Designing a minibinder for an ESX-1 secretion-associated protein

The target is an ESX-1 secretion-associated protein from Mycobacteriaceae, possibly a single domain of it.

Target sequence: MPENIHVDQGVLTNAAGNHREASDYLATVPASHEAIQTTLSALGPIYGDFRRAAGALLDARKNCYDDQSNEHAEMSDNLNLAVTTWNQHEDDAATSFRRLTDGR

Starting binder: MSIEEKIEILAEIKEIFRLVKIKLKKVINKLEKKGEEESKKELKLVFKALDDLEDFLEEDVKIPSKKFKEFKEAMSDLYKAVKKVLKKLA

A model of the two together, with the target as the first chain:
């Protein structure tokens, strides 16, 4: 049975797209913090410790989601690069084969 | 950290929010009986902020494991800050 080394670029491109969509979604999650930030800003001075702790929690949460978003974006970029690299290898092989068949 | 460990920690945090909201409700009721309208209004804002933060917990299972410890520490600090407010108002 011949070995099949064919890479389905459509599968890789689709996976890259799915990762990009996940990245974009995760980057939007911290936008929900705006309503809480408005509520916190309305609190008087005796709630200063609470306001600072809640703000720090929102910052930590944002950092977690931004990091996850970046990981998905990196995976998407790596998948697209894999497709580009695969296409270059195929083009190089085809060029080399043509040179041989031209009687050089 | 396993996904099961994260779920257990988030469940513990949700229980802490529940207990804190119960205590906040009791203090809000005391302020209402005393006619302390400005303090009642502000403590209701604290309640609303905690309620909103609790709603995030369903999404927070997605937090990557390597970052989850920092998130957990921030949640612990928030709990301590709420306890301080409740002691001052008790």
């Amino acid at each position: 049975m011949p070995e099949n080394i064919h890479v389905d670029q459509g599968v890789l491109t689709n996976a890259a797209g799915n990762h990009r969509e996940a990245s974009d979604y995760l980057a939007t999650v911290p936008a929900s913090h705006e309503a809480i930030q408005t509520t916190l800003s309305a609190l008087g001075p005796i709630y200063g410790d609470f306001r600072r702790a809640a703000g720090a929690l929102l910052d930590a949460r944002k950092n977690c989601y931004d990091d996850q978003s970046n990981e998905h974006a990196e995976m998407s970029d790596n998948l697209n690069l894999a497709v580009t690299t695969w296409n270059q290898h195929e083009d190089d092989a085809a060029t080399s084969f043509r040179r041989l068949t031209d009687g050089r | 950290m396993s996904i099961e460990e994260k779920i257990e920690i988030l469940a513990e945090i949700k229980e802490i929010f529940r207990l804190v909201k119960i205590k906040l409700k009791k203090v809000i009721n005391k302020l209402e009986k005393k006619g302390e309208e400005e303090s009642k209004k502000e403590l209701k804002l604290v309640f609303k902020a905690l309620d909103d933060l609790e709603d995030f917990l369903e999404e927070d299972v997605k937090i990557p494991s390597k970052k989850f410890k920092e998130f957990k520490e921030a949640m612990s600090d928030l709990y301590k800050a709420v306890k301080k407010v409740l002691k001052k108002l008790a």

All structures and outcomes here are computed rather than measured, so read every effect on binding as a prediction.

1. How does the binder fare with Leu43→Phe + Leu53→Val + Phe56→Trp, when Leu43 grazes target Tyr47, Leu53 touches target Ile36, Leu57 and Leu58, and Phe56 covers target Ser32, His33, Ile36 and Arg61? The variant ranks lower than the starting design, our template. Phe43 rests against Tyr47, but Val53 loses steady contact and Trp56 keeps only Arg61. Uncovering the nonpolar Ile36 probably outweighs the gain.

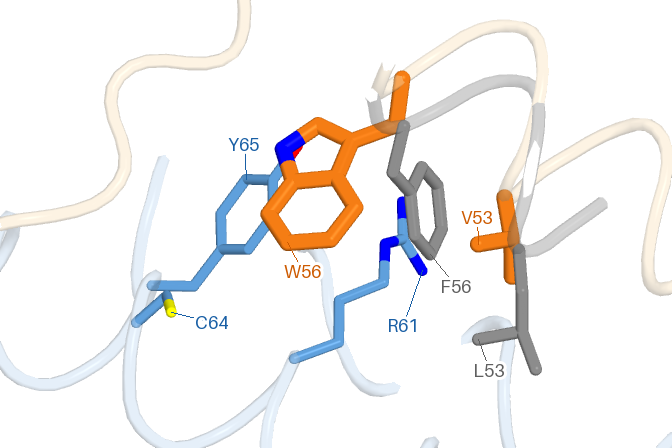
Phe56→Trp and Leu53→Val are shown near target Arg61, Cys64 and Tyr65, with old side chains gray (overlaid on the new pose), new ones orange and target residues blue. Dashes in these pictures mark polar contacts in a single prediction; the discussion ignores those that don't recur across predictions.

2. Binder Lys67 touches target Cys64 and forms a salt bridge with target Asp67, while Ala81 skims target Asp49, Phe50 and Ala53. What follows from Lys67→Arg + Ala81→Gln? The ranking hardly moves, and the template stays. Arg67 preserves the charge and its contacts, and Gln81 meets Asp49 and Ala53 without evident benefit.

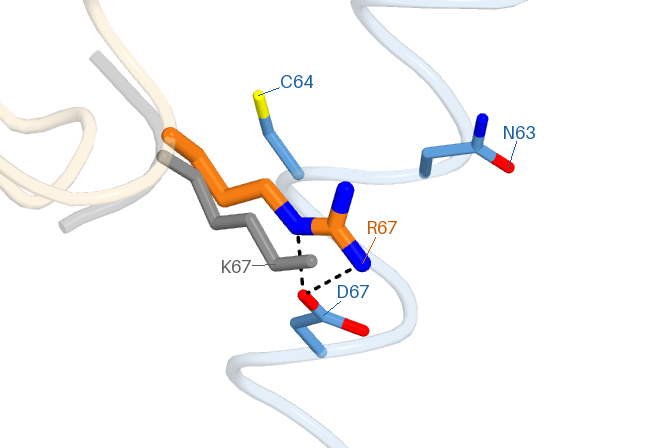
Lys67→Arg is shown beside target Cys64 and Asp67.

3. What does Glu42→Tyr + Glu59→Tyr + Asp60→Tyr do? Glu42 hydrogen-bonds to the backbone of target Gly44, the other two bond to target Tyr65, and Asp60 also pairs with target Arg61. This variant is predicted to bind worse. The binder shifts, with Tyr42 on target Thr39, Ala42 and Leu43 and neither other tyrosine engaged. Losing the salt bridge and hydrogen bonds plausibly unseats it.

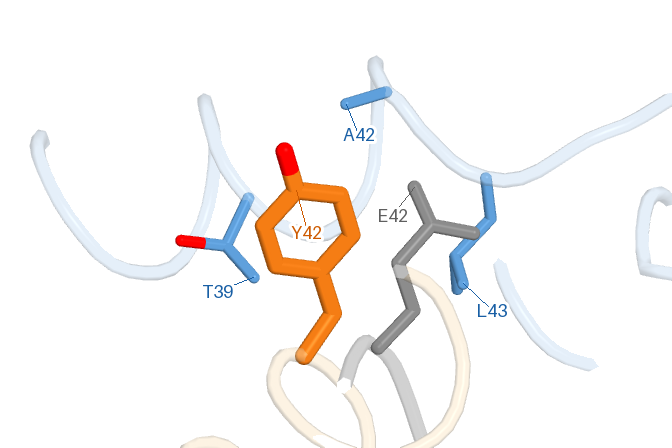
Glu42→Tyr is overlaid near target Thr39, Ala42 and Leu43.

4. Binder Leu45 touches target Thr39, Ala42 and Leu43, Leu53 lies against target Ile36, Leu57 and Leu58, and loop residue Ile63 meets target Cys64 and Tyr65. Where does Leu45→Lys + Leu53→Trp + Ile63→Thr rank? It is about level with the template and is set aside. Trp53 adds target Arg61, perhaps offsetting the retreat of Thr63 and of Lys45, which keeps only Thr39.

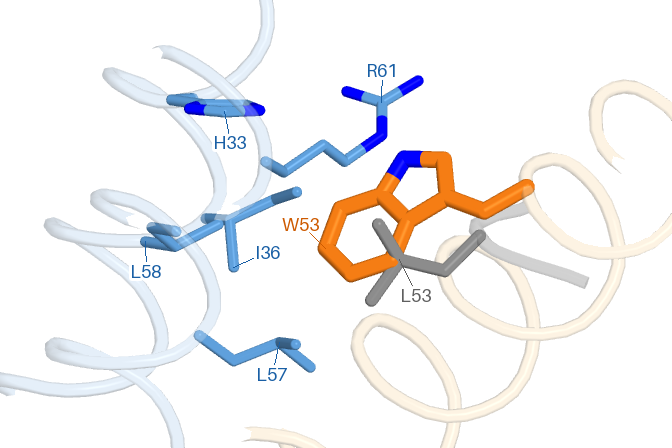
Leu53→Trp is overlaid among target Ile36, Leu57, Leu58 and Arg61.

5. What about Leu45→Lys + Glu70→Ala, replacing that same Leu45 and a helix 3 glutamate with no stable target partner? The two designs score alike, leaving the template unchanged. Ala70 is also unengaged, and Lys45 retains target Thr39 and Leu43, suggesting that lysine's hydrocarbon stem can stand in for leucine.

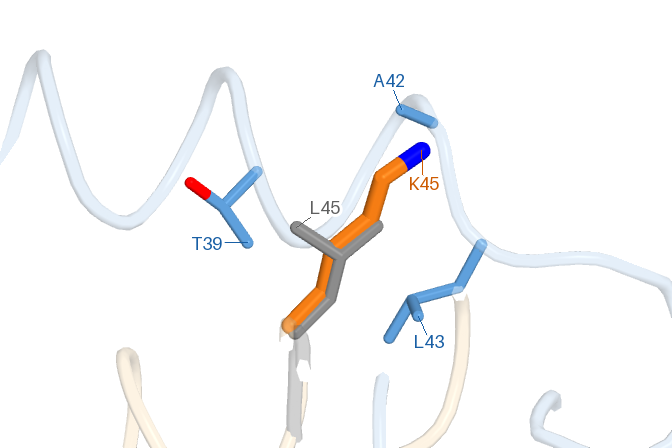
Leu45→Lys appears with target Thr39, Ala42 and Leu43.

6. How does Leu45→Ile + Leu53→Gln + Ala74→Gly compare, given that Leu45 sits by target Thr39 and both Leu53 and Ala74 touch target Leu57? It is inferior by the score. Ile45 keeps Thr39, Gln53 bonds to target Arg61 but leaves target Ile36 and Leu58, and Gly74 scarcely reaches Leu57. Reduced nonpolar contact is a likely cost, and glycine may also loosen helix 3.

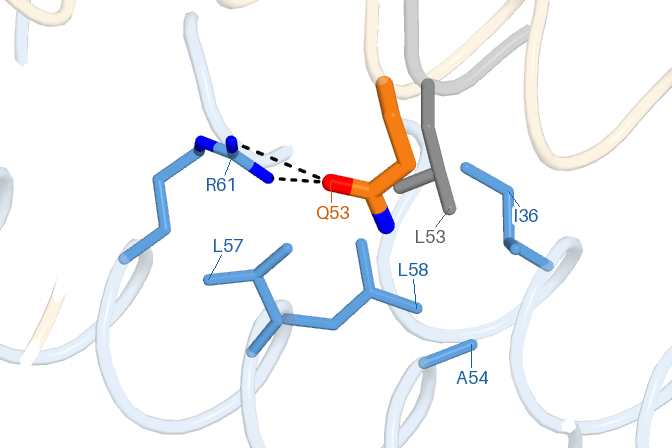
Leu53→Gln is drawn with target Ile36, Leu57, Leu58 and Arg61.

7. Binder Leu43 brushes target Tyr47, Phe56 spans target Ser32, His33, Ile36 and Arg61, and the Lys62 backbone bonds to target Gln68. What comes of Leu43→Val + Phe56→Tyr + Lys62→Arg? Predicted binding is about the same, so the template stands. Val43 and Arg62 behave like their predecessors. Tyr56 keeps the ring's contacts and adds hydrogen bonds to Ser32, which may merely replace bonds to water.

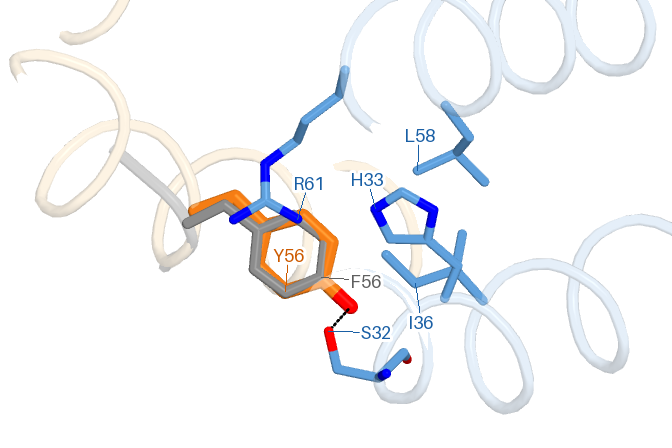
Phe56→Tyr is shown against target Ser32, His33, Ile36 and Arg61.

8. With Leu45 by target Thr39, Phe56 in that same site and Met75 on target Leu57, what is the effect of Leu45→Lys + Phe56→Val + Met75→Val? The variant scores below the template. Lys45 touches only target Leu43, Val75 still meets Leu57, and Val56 gives up target Ser32 and His33. Since Lys45 is tolerated in other variants, the missing ring is the likelier cause.

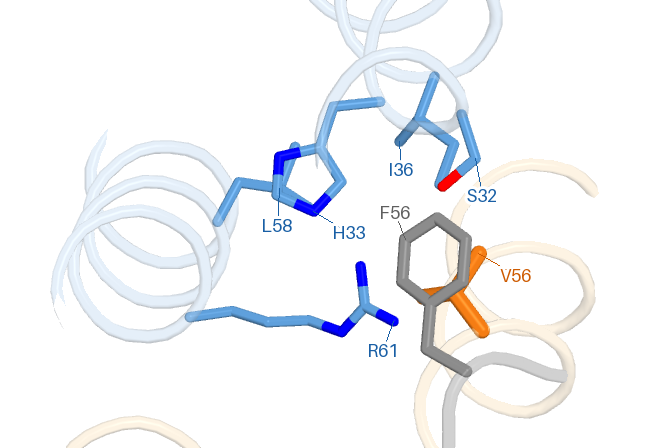
Phe56→Val appears near target Ser32, His33, Ile36 and Arg61.

9. What happens with Lys62→Asn + Lys67→Asn + Phe71→Ile, where the lysines engage target Gln68 and Asp67, respectively, and Phe71 touches target Leu57 and Arg61? It roughly ties and is not carried forward. Asn62 disengages and Ile71 keeps only Leu57. Asn67 hydrogen-bonds to Asp67, so a salt bridge there seems dispensable.

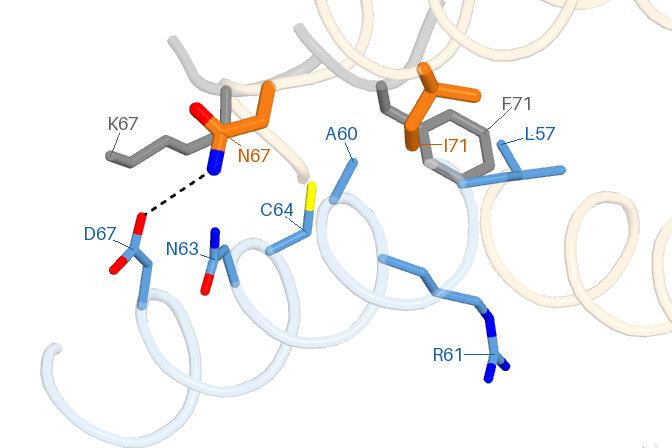
Lys67→Asn and Phe71→Ile are shown with target Leu57, Arg61, Cys64 and Asp67.

10. Binder Ala49, on helix 2, touches only target Phe50, while Leu78, on helix 3, meets target Phe50, Ala53 and Ala54. How does Ala49→Met + Leu78→Val fare? It ranks higher and becomes the template. Met49 reaches target Ile36, Thr39, Leu40, Leu43 and Phe50, while Val78 keeps leucine's partners. The long, flexible methionine probably helps by filling a largely hydrophobic space, though neither replacement is tested alone.

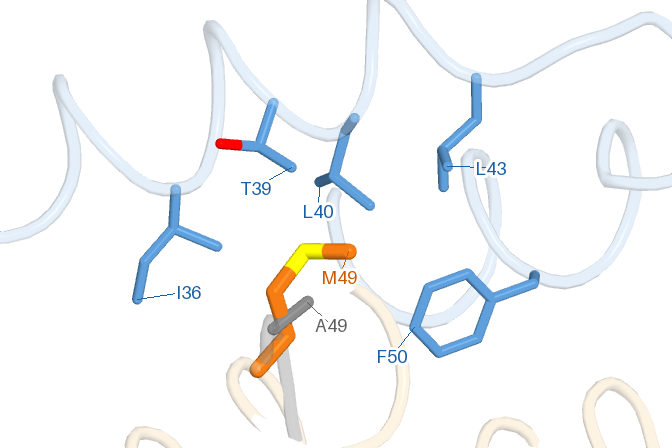
Ala49→Met is drawn among target Ile36, Thr39, Leu40, Leu43 and Phe50.

11. Where does Val46→Met + Phe56→Gln + Ala81→Met land? Val46 touches target Tyr47 and Phe50, Phe56 covers target Ser32, His33, Ile36, Leu58 and Arg61, and Ala81 meets target Asp49 and Phe50. The variant is predicted to bind far worse. Both methionines retain the old contacts, but Gln56 holds only Arg61, which points to the loss of the broad aromatic surface.

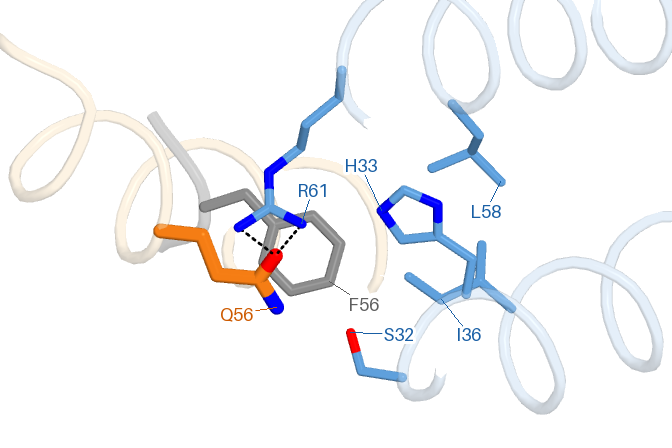
Phe56→Gln is shown with target Ser32, His33, Ile36, Leu58 and Arg61.

12. Binder Glu59 now forms a salt bridge with target Arg61, and Phe71 touches target Leu57, Ala60, Arg61 and Cys64. What does Glu59→Arg + Phe71→Ile bring? It ranks lower. The binder repositions, Arg59 finds no lasting partner and Ile71 keeps just Ala60. Repulsion between the two arginines is a reasonable suspect, since Ile71 is tolerated in variant 9.

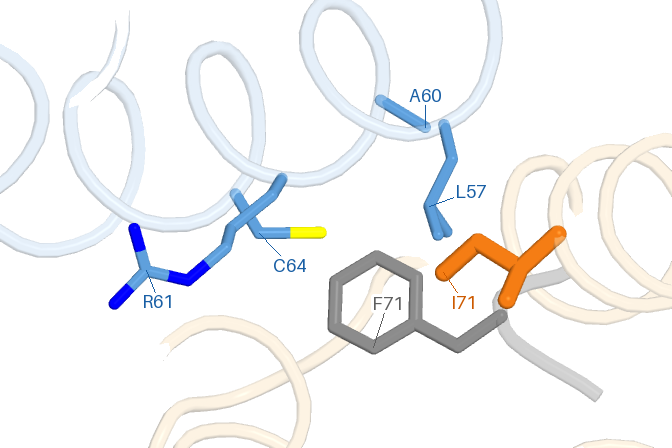
Phe71→Ile appears beside target Leu57, Ala60, Arg61 and Cys64.

13. How does Phe71→Ile + Ala74→Asn + Met75→Tyr compare, replacing helix 3 residues that all touch target Leu57? It is superior by the score and takes over as the template. Asn74 and Tyr75 stay on Leu57, while Ile71 touches only target Cys64. These contacts do not explain the gain.

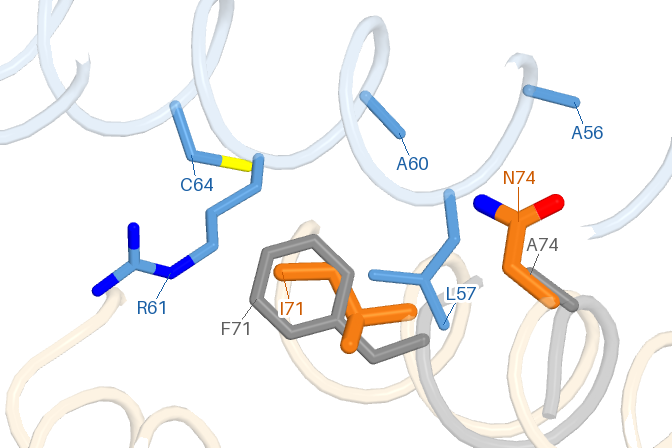
Phe71→Ile and Ala74→Asn are drawn near target Leu57, Arg61 and Cys64.

14. Binder Leu53 and Tyr75 both rest on target Leu57, and Glu70 remains unengaged. What follows from Leu53→Phe + Glu70→Lys + Tyr75→Ala? The result scores below the template. In an altered pose, Phe53 meets target Leu57, Arg61 and Cys64, Lys70 stays free and Ala75 only grazes Leu57. Redistributing bulk around that leucine may disturb the fit.

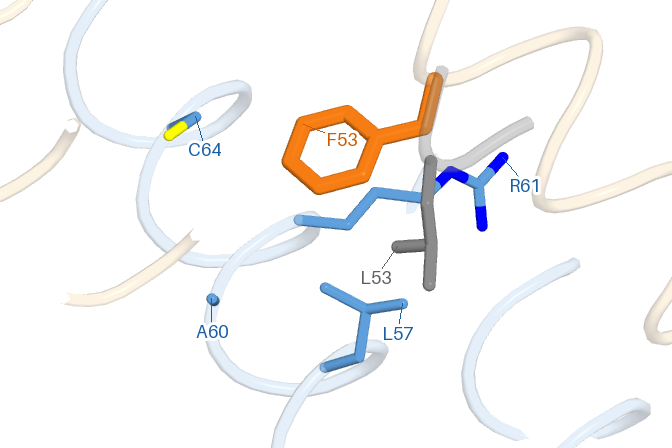
Leu53→Phe is overlaid near target Leu57, Arg61 and Cys64.

15. What is expected of Met49→Lys + Leu53→Ala, with Met49 among target Ile36, Thr39, Leu40, Leu43 and Phe50, and Leu53 on target Leu57? The variant ranks far lower. Modeling yields no reliable placement, so its contacts cannot be read. Putting a charge into a hydrophobic site while shrinking a nearby leucine probably undermines the core of the interface.

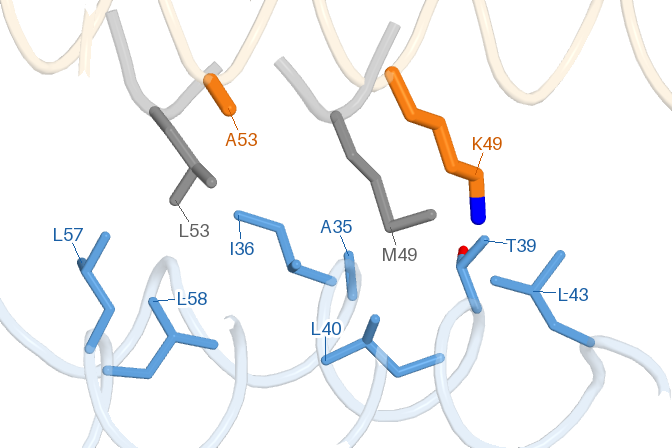
Met49→Lys and Leu53→Ala are laid onto the template's pose near target Ile36, Leu40, Leu43 and Leu57.

16. Binder Leu45 touches target Thr39 and Leu43, loop residue Pro64 meets target Gln68, and Val85 lies on target Ile46 and Tyr47. How does Leu45→Tyr + Pro64→Met + Val85→Trp do? It is predicted to bind worse. Tyr45 keeps its partners, Met64 moves to target Cys64 and Tyr65, and Trp85 loses Ile46. Tryptophan may be too bulky here, and removing proline may slacken the binder's loop.

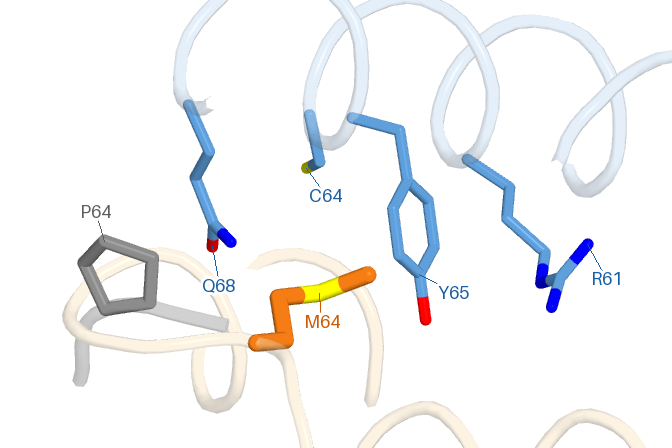
Pro64→Met is overlaid beside target Cys64, Tyr65 and Gln68.

17. What does Glu59→Gln + Ile63→Leu + Val85→Leu yield? Glu59 now only skims target Tyr25, Arg61 and Tyr65, Ile63 touches target Cys64 and Tyr65, and Val85 meets target Ile46 and Tyr47. The variant scores above the template and replaces it. Gln59 hydrogen-bonds to Tyr25 and Arg61 and leans on Tyr65, while both leucines preserve the earlier contacts. An amide able to both donate and accept hydrogen bonds may be the advantage, although the leucines could contribute.

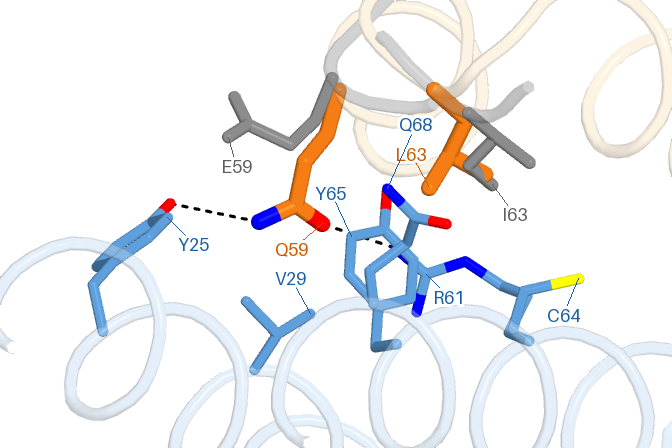
Glu59→Gln and Ile63→Leu are shown with target Tyr25, Arg61, Cys64 and Tyr65.

18. With Val46 on target Tyr47 and Phe50, Leu63 on target Cys64 and Tyr65, and Tyr75 on target Leu57, where does Val46→Ala + Leu63→Tyr + Tyr75→Leu rank? It is greatly inferior by the score. Ala46 loses Tyr47, Tyr63 turns toward target Tyr25 and Leu26, and Leu75 hardly reaches Leu57. Weakening several patches together probably accounts for the drop.

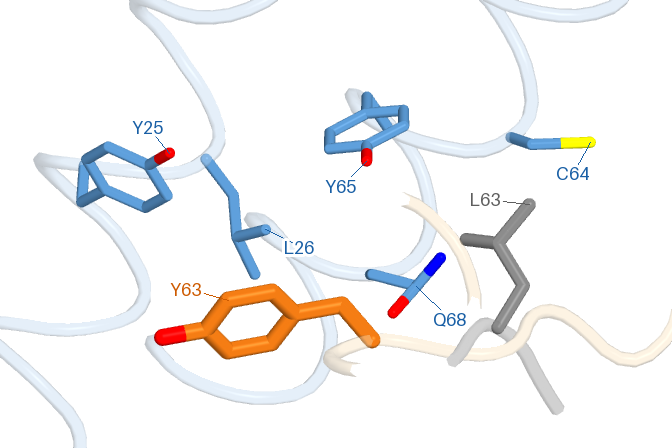
Leu63→Tyr appears with target Tyr25, Leu26, Cys64 and Tyr65.

The best design is variant 17, which ranks far higher than the start and has a confidently predicted interface. It carries Ala49→Met + Glu59→Gln + Ile63→Leu + Phe71→Ile + Ala74→Asn + Met75→Tyr + Leu78→Val + Val85→Leu.

Final binder: MSIEEKIEILAEIKEIFRLVKIKLKKVINKLEKKGEEESKKELKLVFKMLDDLEDFLEQDVKLPSKKFKEIKENYSDVYKAVKKLLKKLA

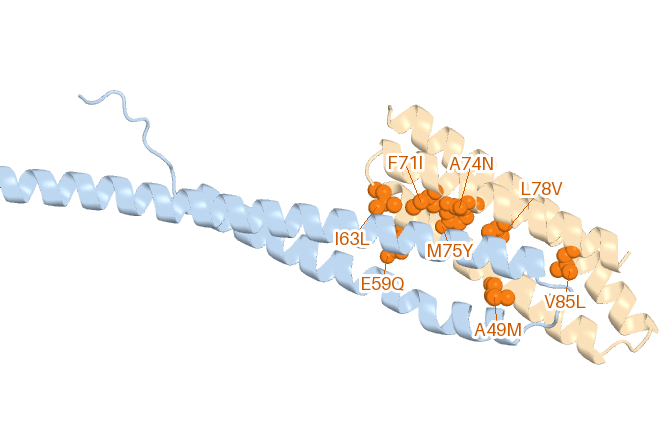
The whole final complex is shown with the target pale blue, the binder pale orange and side chains that differ from the start as orange spheres.

The predictions favor a binder whose helices 2 and 3 cover the target's hydrophobic surface around Ile36, Phe50 and Leu57, though grouped replacements make each positional preference an inference. On binder helix 2, they favor methionine at 49, leucine at 53 (tryptophan is tolerated) and phenylalanine or tyrosine at 56. Medium-sized aliphatic side chains suit binder positions 46, 78 and 85, around target Ile46, Tyr47 and Phe50, and position 63, against target Cys64 and Tyr65. Binder Asn74 and Tyr75 maintain contact with target Leu57. Among polar contacts, the favored arrangement has binder Gln59 and Asp60 engaging target Tyr25, Arg61 and Tyr65, with a hydrogen-bond donor at binder position 67 facing target Asp67.

The binder choices to avoid are those associated with lower predicted binding: lysine at 49; alanine, valine, glutamine or phenylalanine at 53; valine, glutamine or tryptophan at 56; arginine at 59; and large aromatic rings at 59, 60, 63 or 85.